# Side-chain changes in a minibinder against a PIN domain protein

The target is a PIN domain-containing protein from Bacillota.

Target sequence: MSGVLLDTNIAVDFLRSQRKSRPKNEKAVFDQQSAVTLIEQLIQDDRDILFSVVTLKELLQYPYISCEEEERINKILPMFSTVLPLDERIGRIAALYSRESAEYREKHIEDCYIAATAAAYRLPLYTKNPKDFEYVKDPSLNIVVPYDYRRANGI

Starting binder: QSLKEVLIIFRLLQLSLERAKRTGDPAKAEKFSRNLKAYARENRGFLSSPKALEKSYEEMKKMPPEDQKVFYDFMEVAEEVAKEKN

The two are predicted to dock like this:
């Protein structure tokens, strides 16, 4: 019943935790562990883990993505989460956001649709970068920053 | 793919299955049970020889106790799947 819409940057942190390569620094270690812990906690709290289809597009659009990486993304995400499609209501909300802010008409199309998806389903939107959504003028949209390396380390 | 990375996903599937049972959703419980077994089957290589098993035990002993329990749960499911020949 209740759910959380996770932004693309959280999906990236989780997927990086599934790679052989070592994290480059302390922030990367923290972020990857935090994404895993967040997902575990959400499941334990009986919260649905949701992503927009726009997140799927952002994860898969990388030029020269390997077949192995594409298969990993397509296999892992459906194991514990649901990808929400775009529909007419989301389109109408995204249009409203774009009318209210030129930034969403011109540059930040993916963020606009992600915010519109959260609004259409009345979901909290979890993100590492709330600035991506600072031009959204919808007071009903609940933006949550679930982990932040600088705050956790007093920076 | 390391043992730690495998156990992270295995635990998420365990938690999802437990949630489906707790919330009385038999369709999701069946889905997550199938996914858990398929994932254990795919990753049986960590347990498939004496050398592989020894290496896995050495990695597991470095983990916190909670993660060690996940490893034993993984072993149990992997053994169950091996008996099913799927």
């Amino acid at each position: 019943m209740s759910g959380v819409l996770l932004d693309t940057n959280i999906a990236v942190d989780f997927l990086r935790s599934q790679r052989k390569s070592r994290p480059k620094n302390e922030k990367a270690v923290f972020d990857q562990q935090s994404a895993v812990t967040l997902i575990e906690q959400l499941i334990q709290d009986d919260r649905d883990i949701l992503f927009s289809v726009v997140t799927l597009k952002e994860l898969l659009q990388y030029p020269y993505i390997s077949c192995e990486e594409e298969e990993r993304i397509n296999k892992i995400l459906p194991m514990f989460s649901t990808v929400l499609p775009l529909d007419e209501r989301i389109g109408r909300i995204a249009a409203l956001y774009s009318r209210e802010s030129a930034e969403y008409r011109e540059k930040h199309i993916e963020d606009c649709y992600i915010a519109a998806t959260a609004a259409a389903y009345r979901l909290p939107l979890y993100t590492k970068n709330p600035k991506d959504f600072e031009y959204v003028k919808d007071p009903s949209l609940n933006i949550v920053v679930p982990y932040d390396y600088r705050r956790a380390n007093g920076i | 793919q390391s043992l730690k990375e495998v156990l992270i996903i295995f635990r998420l599937l365990q938690l999802s299955l437990e949630r489906a049972k707790r919330t009385g959703d038999p369709a999701k419980a069946e889905k997550f049970s199938r996914n858990l077994k398929a994932y254990a089957r795919e990753n049986r290589g960590f347990l498939s020889s004496p050398k592989a098993l020894e290496k896995s035990y050495e990695e597991m002993k470095k983990m916190p106790p909670e993660d060690q329990k996940v490893f034993y749960d993984f072993m149990e499911v992997a053994e169950e799947v091996a008996k099913e020949k799927n």

Nothing here has been measured at the bench: every structure and every effect on binding is a model's prediction.

## p.Ile9Val

Ile9, on the binder's first helix, rests against target Phe14, Gln18 and Ile76. The change to valine has essentially no predicted effect on the binder's hold, and the starting design remains the template.

Of those partners, Val9 reaches only Ile76. A smaller hydrophobic side chain apparently suffices here.

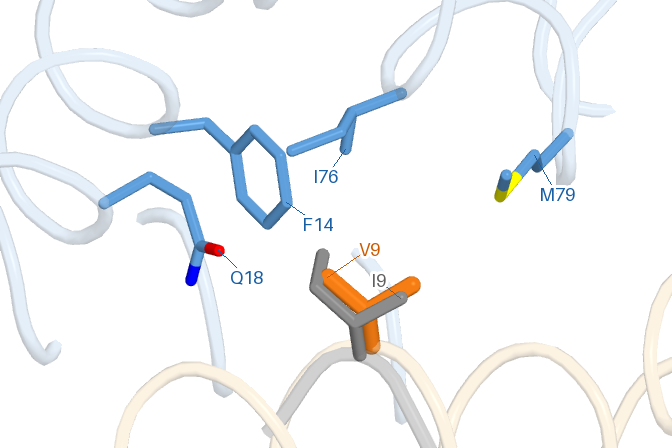
The p.Ile9Val site, with the old side chain gray, the new one orange, and target Phe14, Gln18, Ile76 and Met79 blue. Each close-up shows one of several predicted models, with close polar atoms joined by dashes; the text counts only contacts that most of the models share.

## p.Leu12Ala

One turn along, binder Leu12 sits among target Phe14, Ile39, Glu40 and Phe80. Should alanine replace it, the target is predicted to be held far more weakly, so leucine stays.

Ala12 touches only Phe80. A methyl group probably leaves much of this largely hydrophobic patch unfilled.

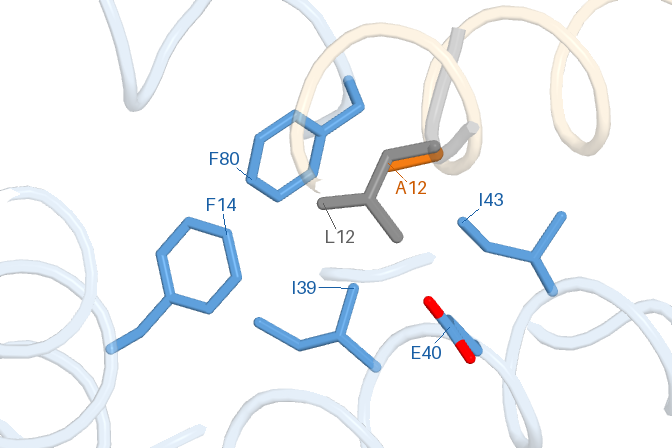
The p.Leu12Ala change among target Phe14, Ile39, Glu40, Ile43 and Phe80.

## p.Glu5Asp

Binder Glu5, early in the first helix, leans on target Gln18. After it is shortened to aspartate, the predicted affinity is lower, and the change is dropped.

Asp5 only grazes target Ser17, Gln18 and Arg19, while the binder's own Arg19 loses packing against target Arg47 and Asp48. Aspartate's poor helix propensity, or a charge held closer to the backbone, may contribute.

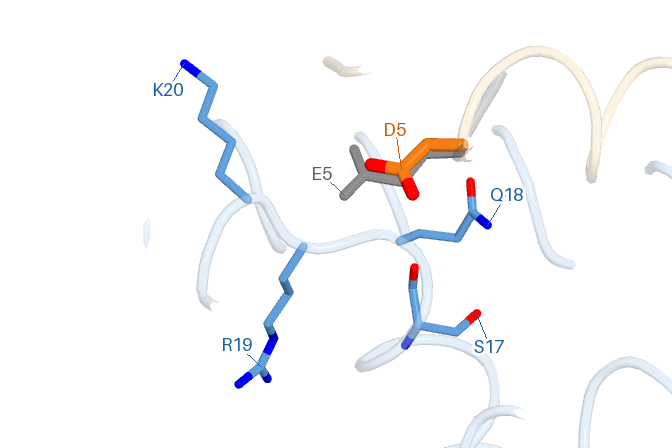
The p.Glu5Asp change beside target Ser17, Gln18, Arg19 and Lys20.

## p.Arg19Tyr

Binder Arg19 lies across target Ile43, Asp46, Arg47 and Asp48, hydrogen-bonding to the backbone of Asp46 and Arg47 and forming a salt bridge with Asp48. The change to tyrosine leaves the modelled hold neither tighter nor looser, and the template keeps arginine.

Tyr19 packs against Asp46 and Asp48 and hydrogen-bonds to the latter. Binder Asn35 also gains a hydrogen bond to the backbone of target Met79. These neutral interactions may make up for the lost ion pair.

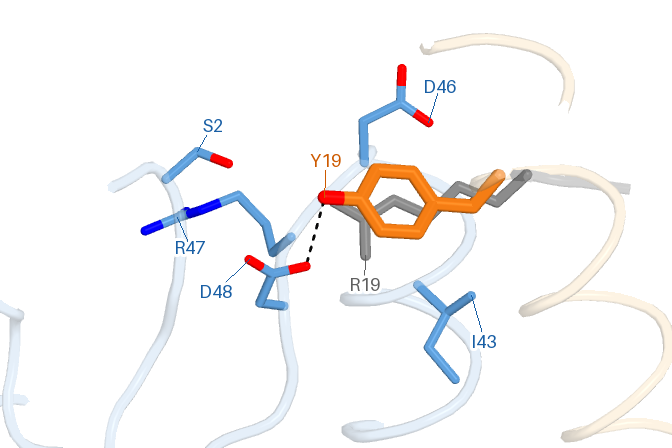
The p.Arg19Tyr change near target Ile43, Asp46, Arg47 and Asp48.

## p.Glu5Tyr

This mutant replaces binder Glu5, the neighbour of target Gln18, with tyrosine. Were it adopted, the target would be expected to be held about equally tightly, so the template stands.

Tyr5 spreads over target Ser17, Gln18 and Arg19. Elsewhere, a salt bridge forms between binder Arg19 and target Asp46, and another breaks between binder Lys28 and target Asp48. Covering more surface at position 5 seems to buy little.

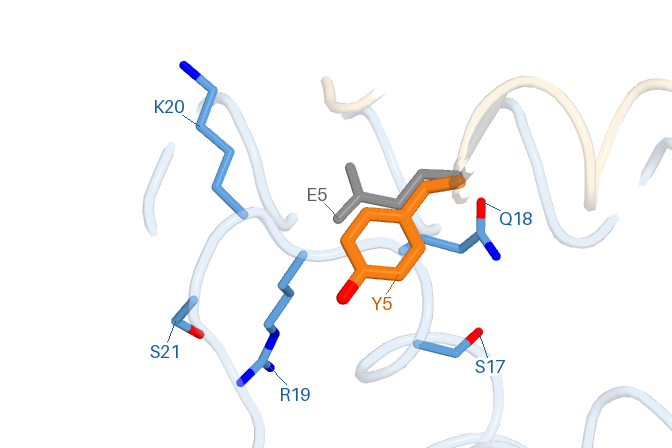
The p.Glu5Tyr change alongside target residues Ser17 to Ser21.

## p.Ile9Asn

Asparagine puts an amide where binder Ile9 meets target Phe14, Gln18 and Ile76. After this change, the computed affinity falls, and isoleucine is retained.

Asn9 hydrogen-bonds to Gln18 and still touches Ile76, but loses Phe14. Valine also gives up Phe14, without penalty, so the likelier cost is placing a polar group against a hydrophobic surface.

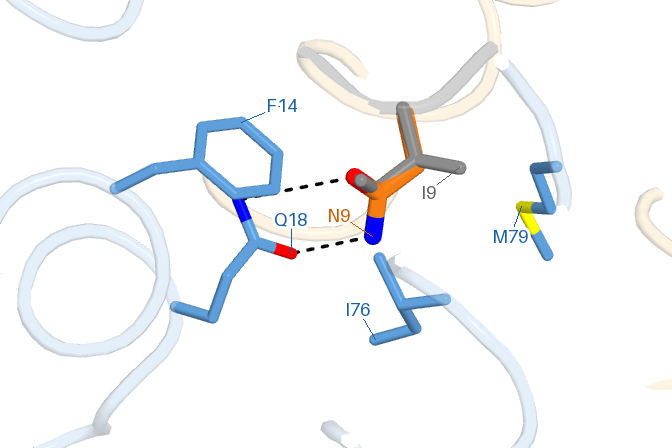
The p.Ile9Asn change with target Phe14, Gln18, Ile76 and Met79.

## p.Leu13Pro

Binder Leu13 contacts target Met79 from the middle of the first helix. The change is to proline, and the predicted effect is a far looser hold. It is not carried forward.

The mutant cannot be placed reliably on the target, so there are no contacts to interpret. Proline lacks the backbone NH needed for helical hydrogen bonding and probably disrupts the helix that carries most of the interface.

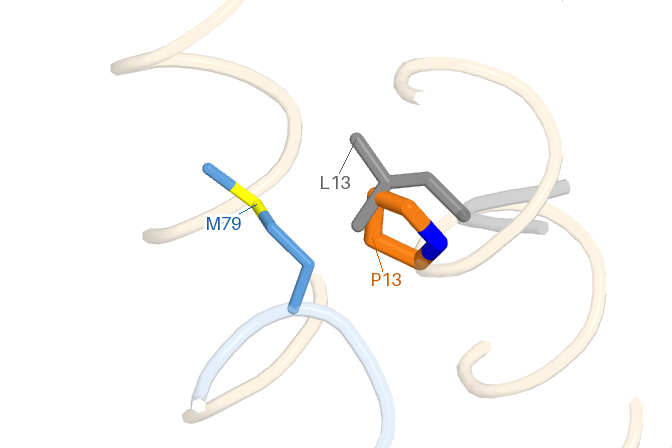
The p.Leu13Pro site and target Met79.

## p.Leu13Phe

Here phenylalanine replaces binder Leu13 against target Met79. If the ring goes in, the target is predicted to be held more weakly, so the template keeps leucine.

Phe13 still meets Met79, but binder Ile9 trades target Phe14 for Met79, and binder Arg19 loses packing against target Arg47 and Asp48. The extra bulk may shift how the helix seats.

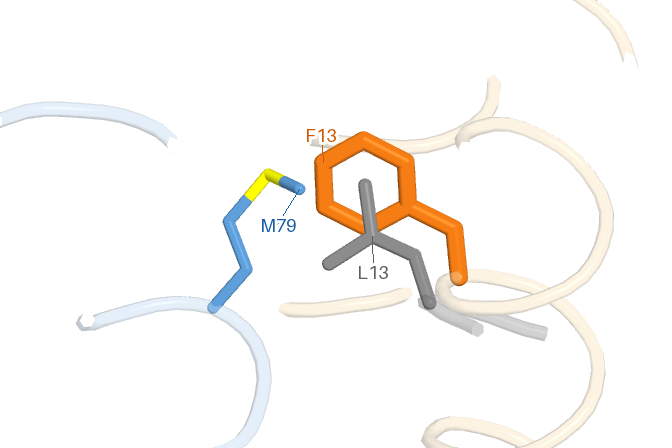
The p.Leu13Phe change next to target Met79.

## p.Arg11Tyr

Binder Arg11 forms a salt bridge with target Glu40. After tyrosine takes its place, the modelled affinity is lower, and the mutant is set aside.

Tyr11 lies against Glu40 and hydrogen-bonds to it, while binder Leu12 reaches target Ile43 and binder Asn35 bonds to the target's Met79 backbone. These contacts do not explain the decline. The lost salt bridge need not be the cause, since a rigid ring may simply fit poorly here.

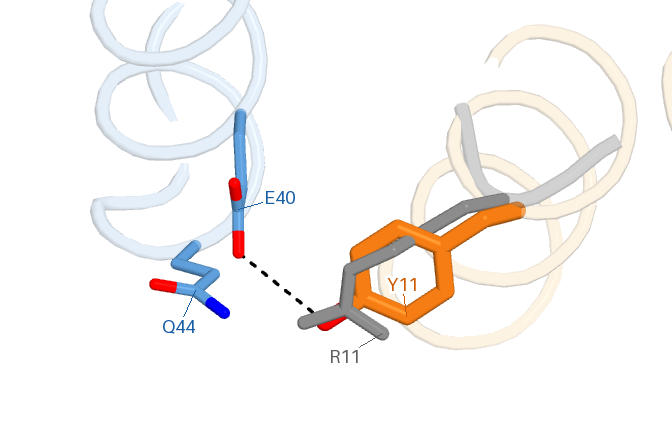
The p.Arg11Tyr change facing target Glu40 and Gln44.

## p.Leu12Ile

Binder Leu12, against target Phe14, Ile39, Glu40 and Phe80, changes to its isomer isoleucine. The predicted effect is a tighter hold, and this mutant becomes the template.

Ile12 keeps the hydrophobic partners and lets go of Glu40. Taken with the alanine result, this suggests that the patch needs bulk, and that beta branching directs it better toward the nonpolar surface.

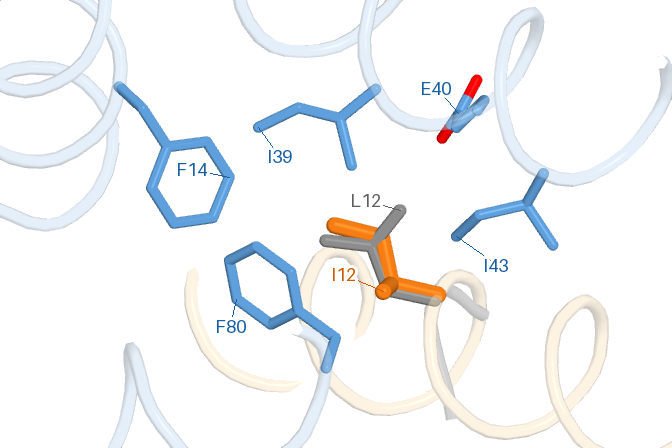
The p.Leu12Ile change among target Phe14, Ile39, Glu40, Ile43 and Phe80.

## p.Lys31Arg

Lys31, on the binder's second helix, has no persistent contact with the target. Should arginine replace it, the target is expected to be held more tightly, so the change joins Ile12 in the template.

Arg31 hydrogen-bonds to the backbone of target Pro78 and Ser81. Binder Phe32 now packs against target Phe80, and binder Asn35 bonds to the target's Met79 backbone. Guanidinium suits exposed carbonyls, but the gain could also come from better seating of the second helix.

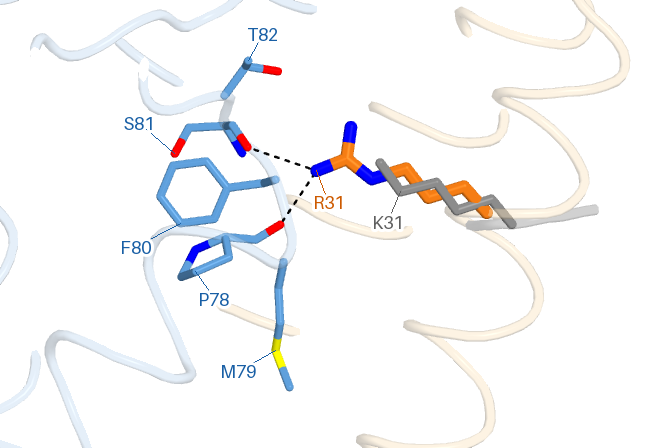
The p.Lys31Arg change beside target residues Pro78 to Thr82.

## p.Arg11Val

Valine now replaces binder Arg11, the salt-bridge partner of target Glu40. After the change, predicted affinity is about the same, and arginine stays.

Val11 scarcely reaches Glu40. The salt bridge looks dispensable, at least in this template, which points to shape as tyrosine's likelier problem.

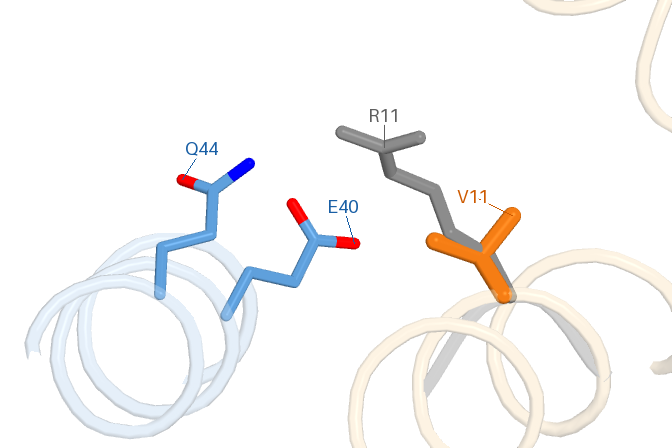
The p.Arg11Val change facing target Glu40 and Gln44.

## p.Thr23His

Binder Thr23, at the end of the first helix, touches target Asp46. The change to histidine loosens the computed hold and is not kept.

His23 retains that contact and adds a hydrogen bond to Asp46, but binder Arg19 loses its bond to the target's Arg47 backbone and its packing against Asp48. The imidazole may crowd Arg19 on this target loop.

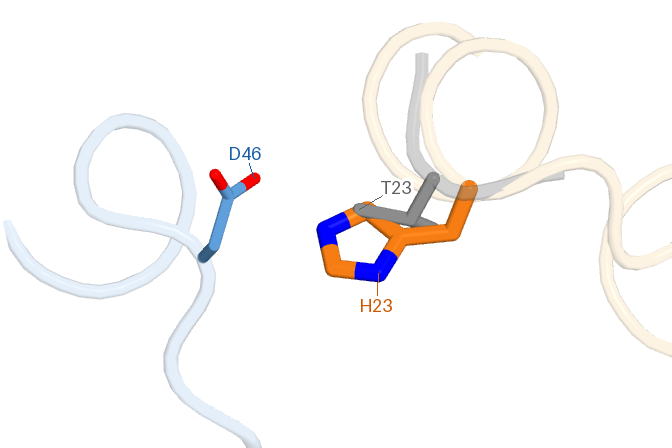
The p.Thr23His change next to target Asp46.

## p.Glu5Gly

In the current template, binder Glu5 contacts target Gln18 and Arg19 and hydrogen-bonds to the backbone of target Lys20. If glycine is adopted, the target is predicted to be held more tightly, and this mutant becomes the template.

Gly5 hydrogen-bonds to Gln18 through its backbone, and binder Ile8 gains target Phe14. Removing the side chain probably permits a closer approach than aspartate or tyrosine allows. Glycine is also a poor helix former, so helix propensity alone is unlikely to explain the aspartate result.

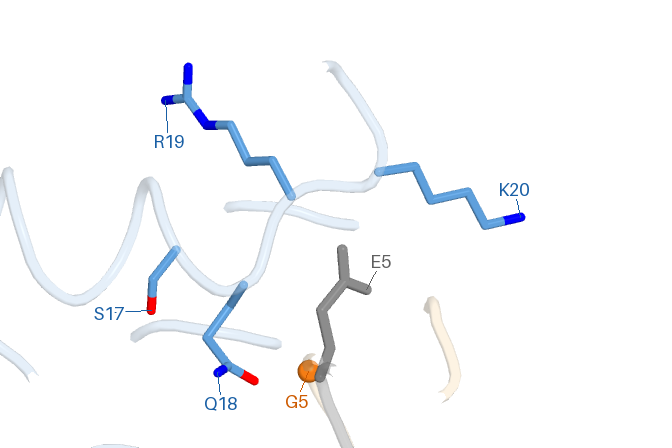
The p.Glu5Gly change beside target Ser17, Gln18, Arg19 and Lys20.

## p.Arg31His

Binder Arg31 bonds to the backbone of target Pro78 and Ser81. After a change to histidine, the modelled affinity is much the same, and the template keeps arginine.

His31 finds no lasting partner. Binder Leu13 also loses target Met79, binder Arg19 its packing against target Arg47, and binder Lys28 its salt bridge with target Asp48. The contacts do not account for this tolerance, which cautions against crediting arginine's earlier gain to its hydrogen bonds alone.

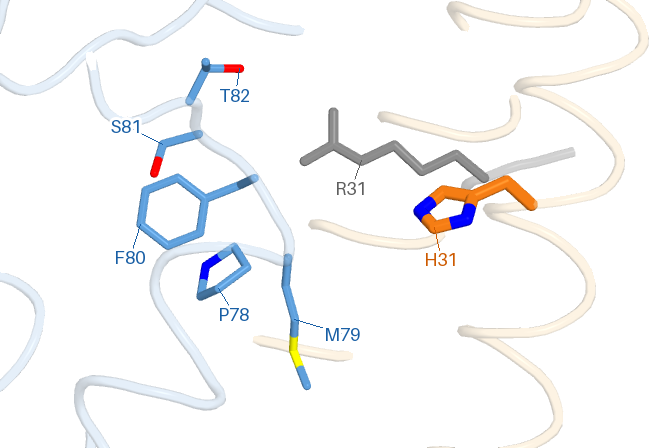
The p.Arg31His change beside target residues Pro78 to Thr82.

## p.Glu5Gly/p.Leu12Ile/p.Lys31Arg

The best design combines these three changes. It is predicted to bind far better than the starting binder, with a confidently modelled interface.

Final binder: QSLKGVLIIFRILQLSLERAKRTGDPAKAERFSRNLKAYARENRGFLSSPKALEKSYEEMKKMPPEDQKVFYDFMEVAEEVAKEKN

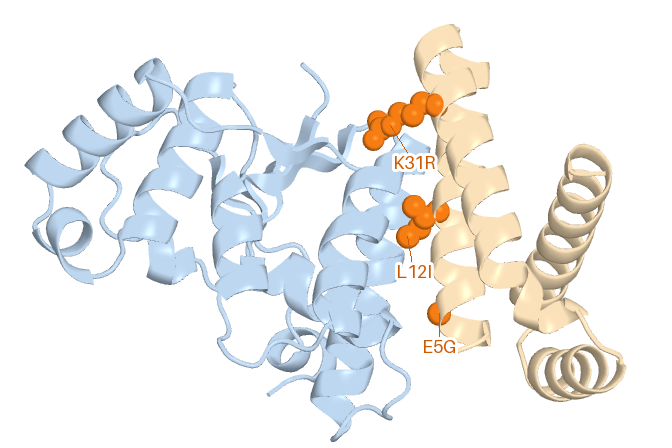
The whole final complex, with the target pale blue, the binder pale orange, and side chains that differ from the start as orange spheres.

The predictions favor a binder helix that lays aliphatic side chains over target Phe14, Ile39, Ile76, Met79 and Phe80: isoleucine at binder position 12, isoleucine or valine at 9, and leucine at 13. Binder Ile8 and Leu15 extend this face, though neither is varied. Beside target Gln18, glycine does best of the residues tried at position 5.

The polar contacts appear more forgiving. Binder Arg19, Arg22 and Lys28 meet target Asp46 and Asp48, yet tyrosine serves about as well at 19, as does valine at 11. At 31, arginine is favored over lysine, with histidine comparable to arginine.

The predictions argue most strongly against alanine at binder position 12 and proline at 13. They also disfavor aspartate at 5, asparagine at 9, and the rings tried at 11, 13 and 23, even where the new side chain brings a hydrogen bond.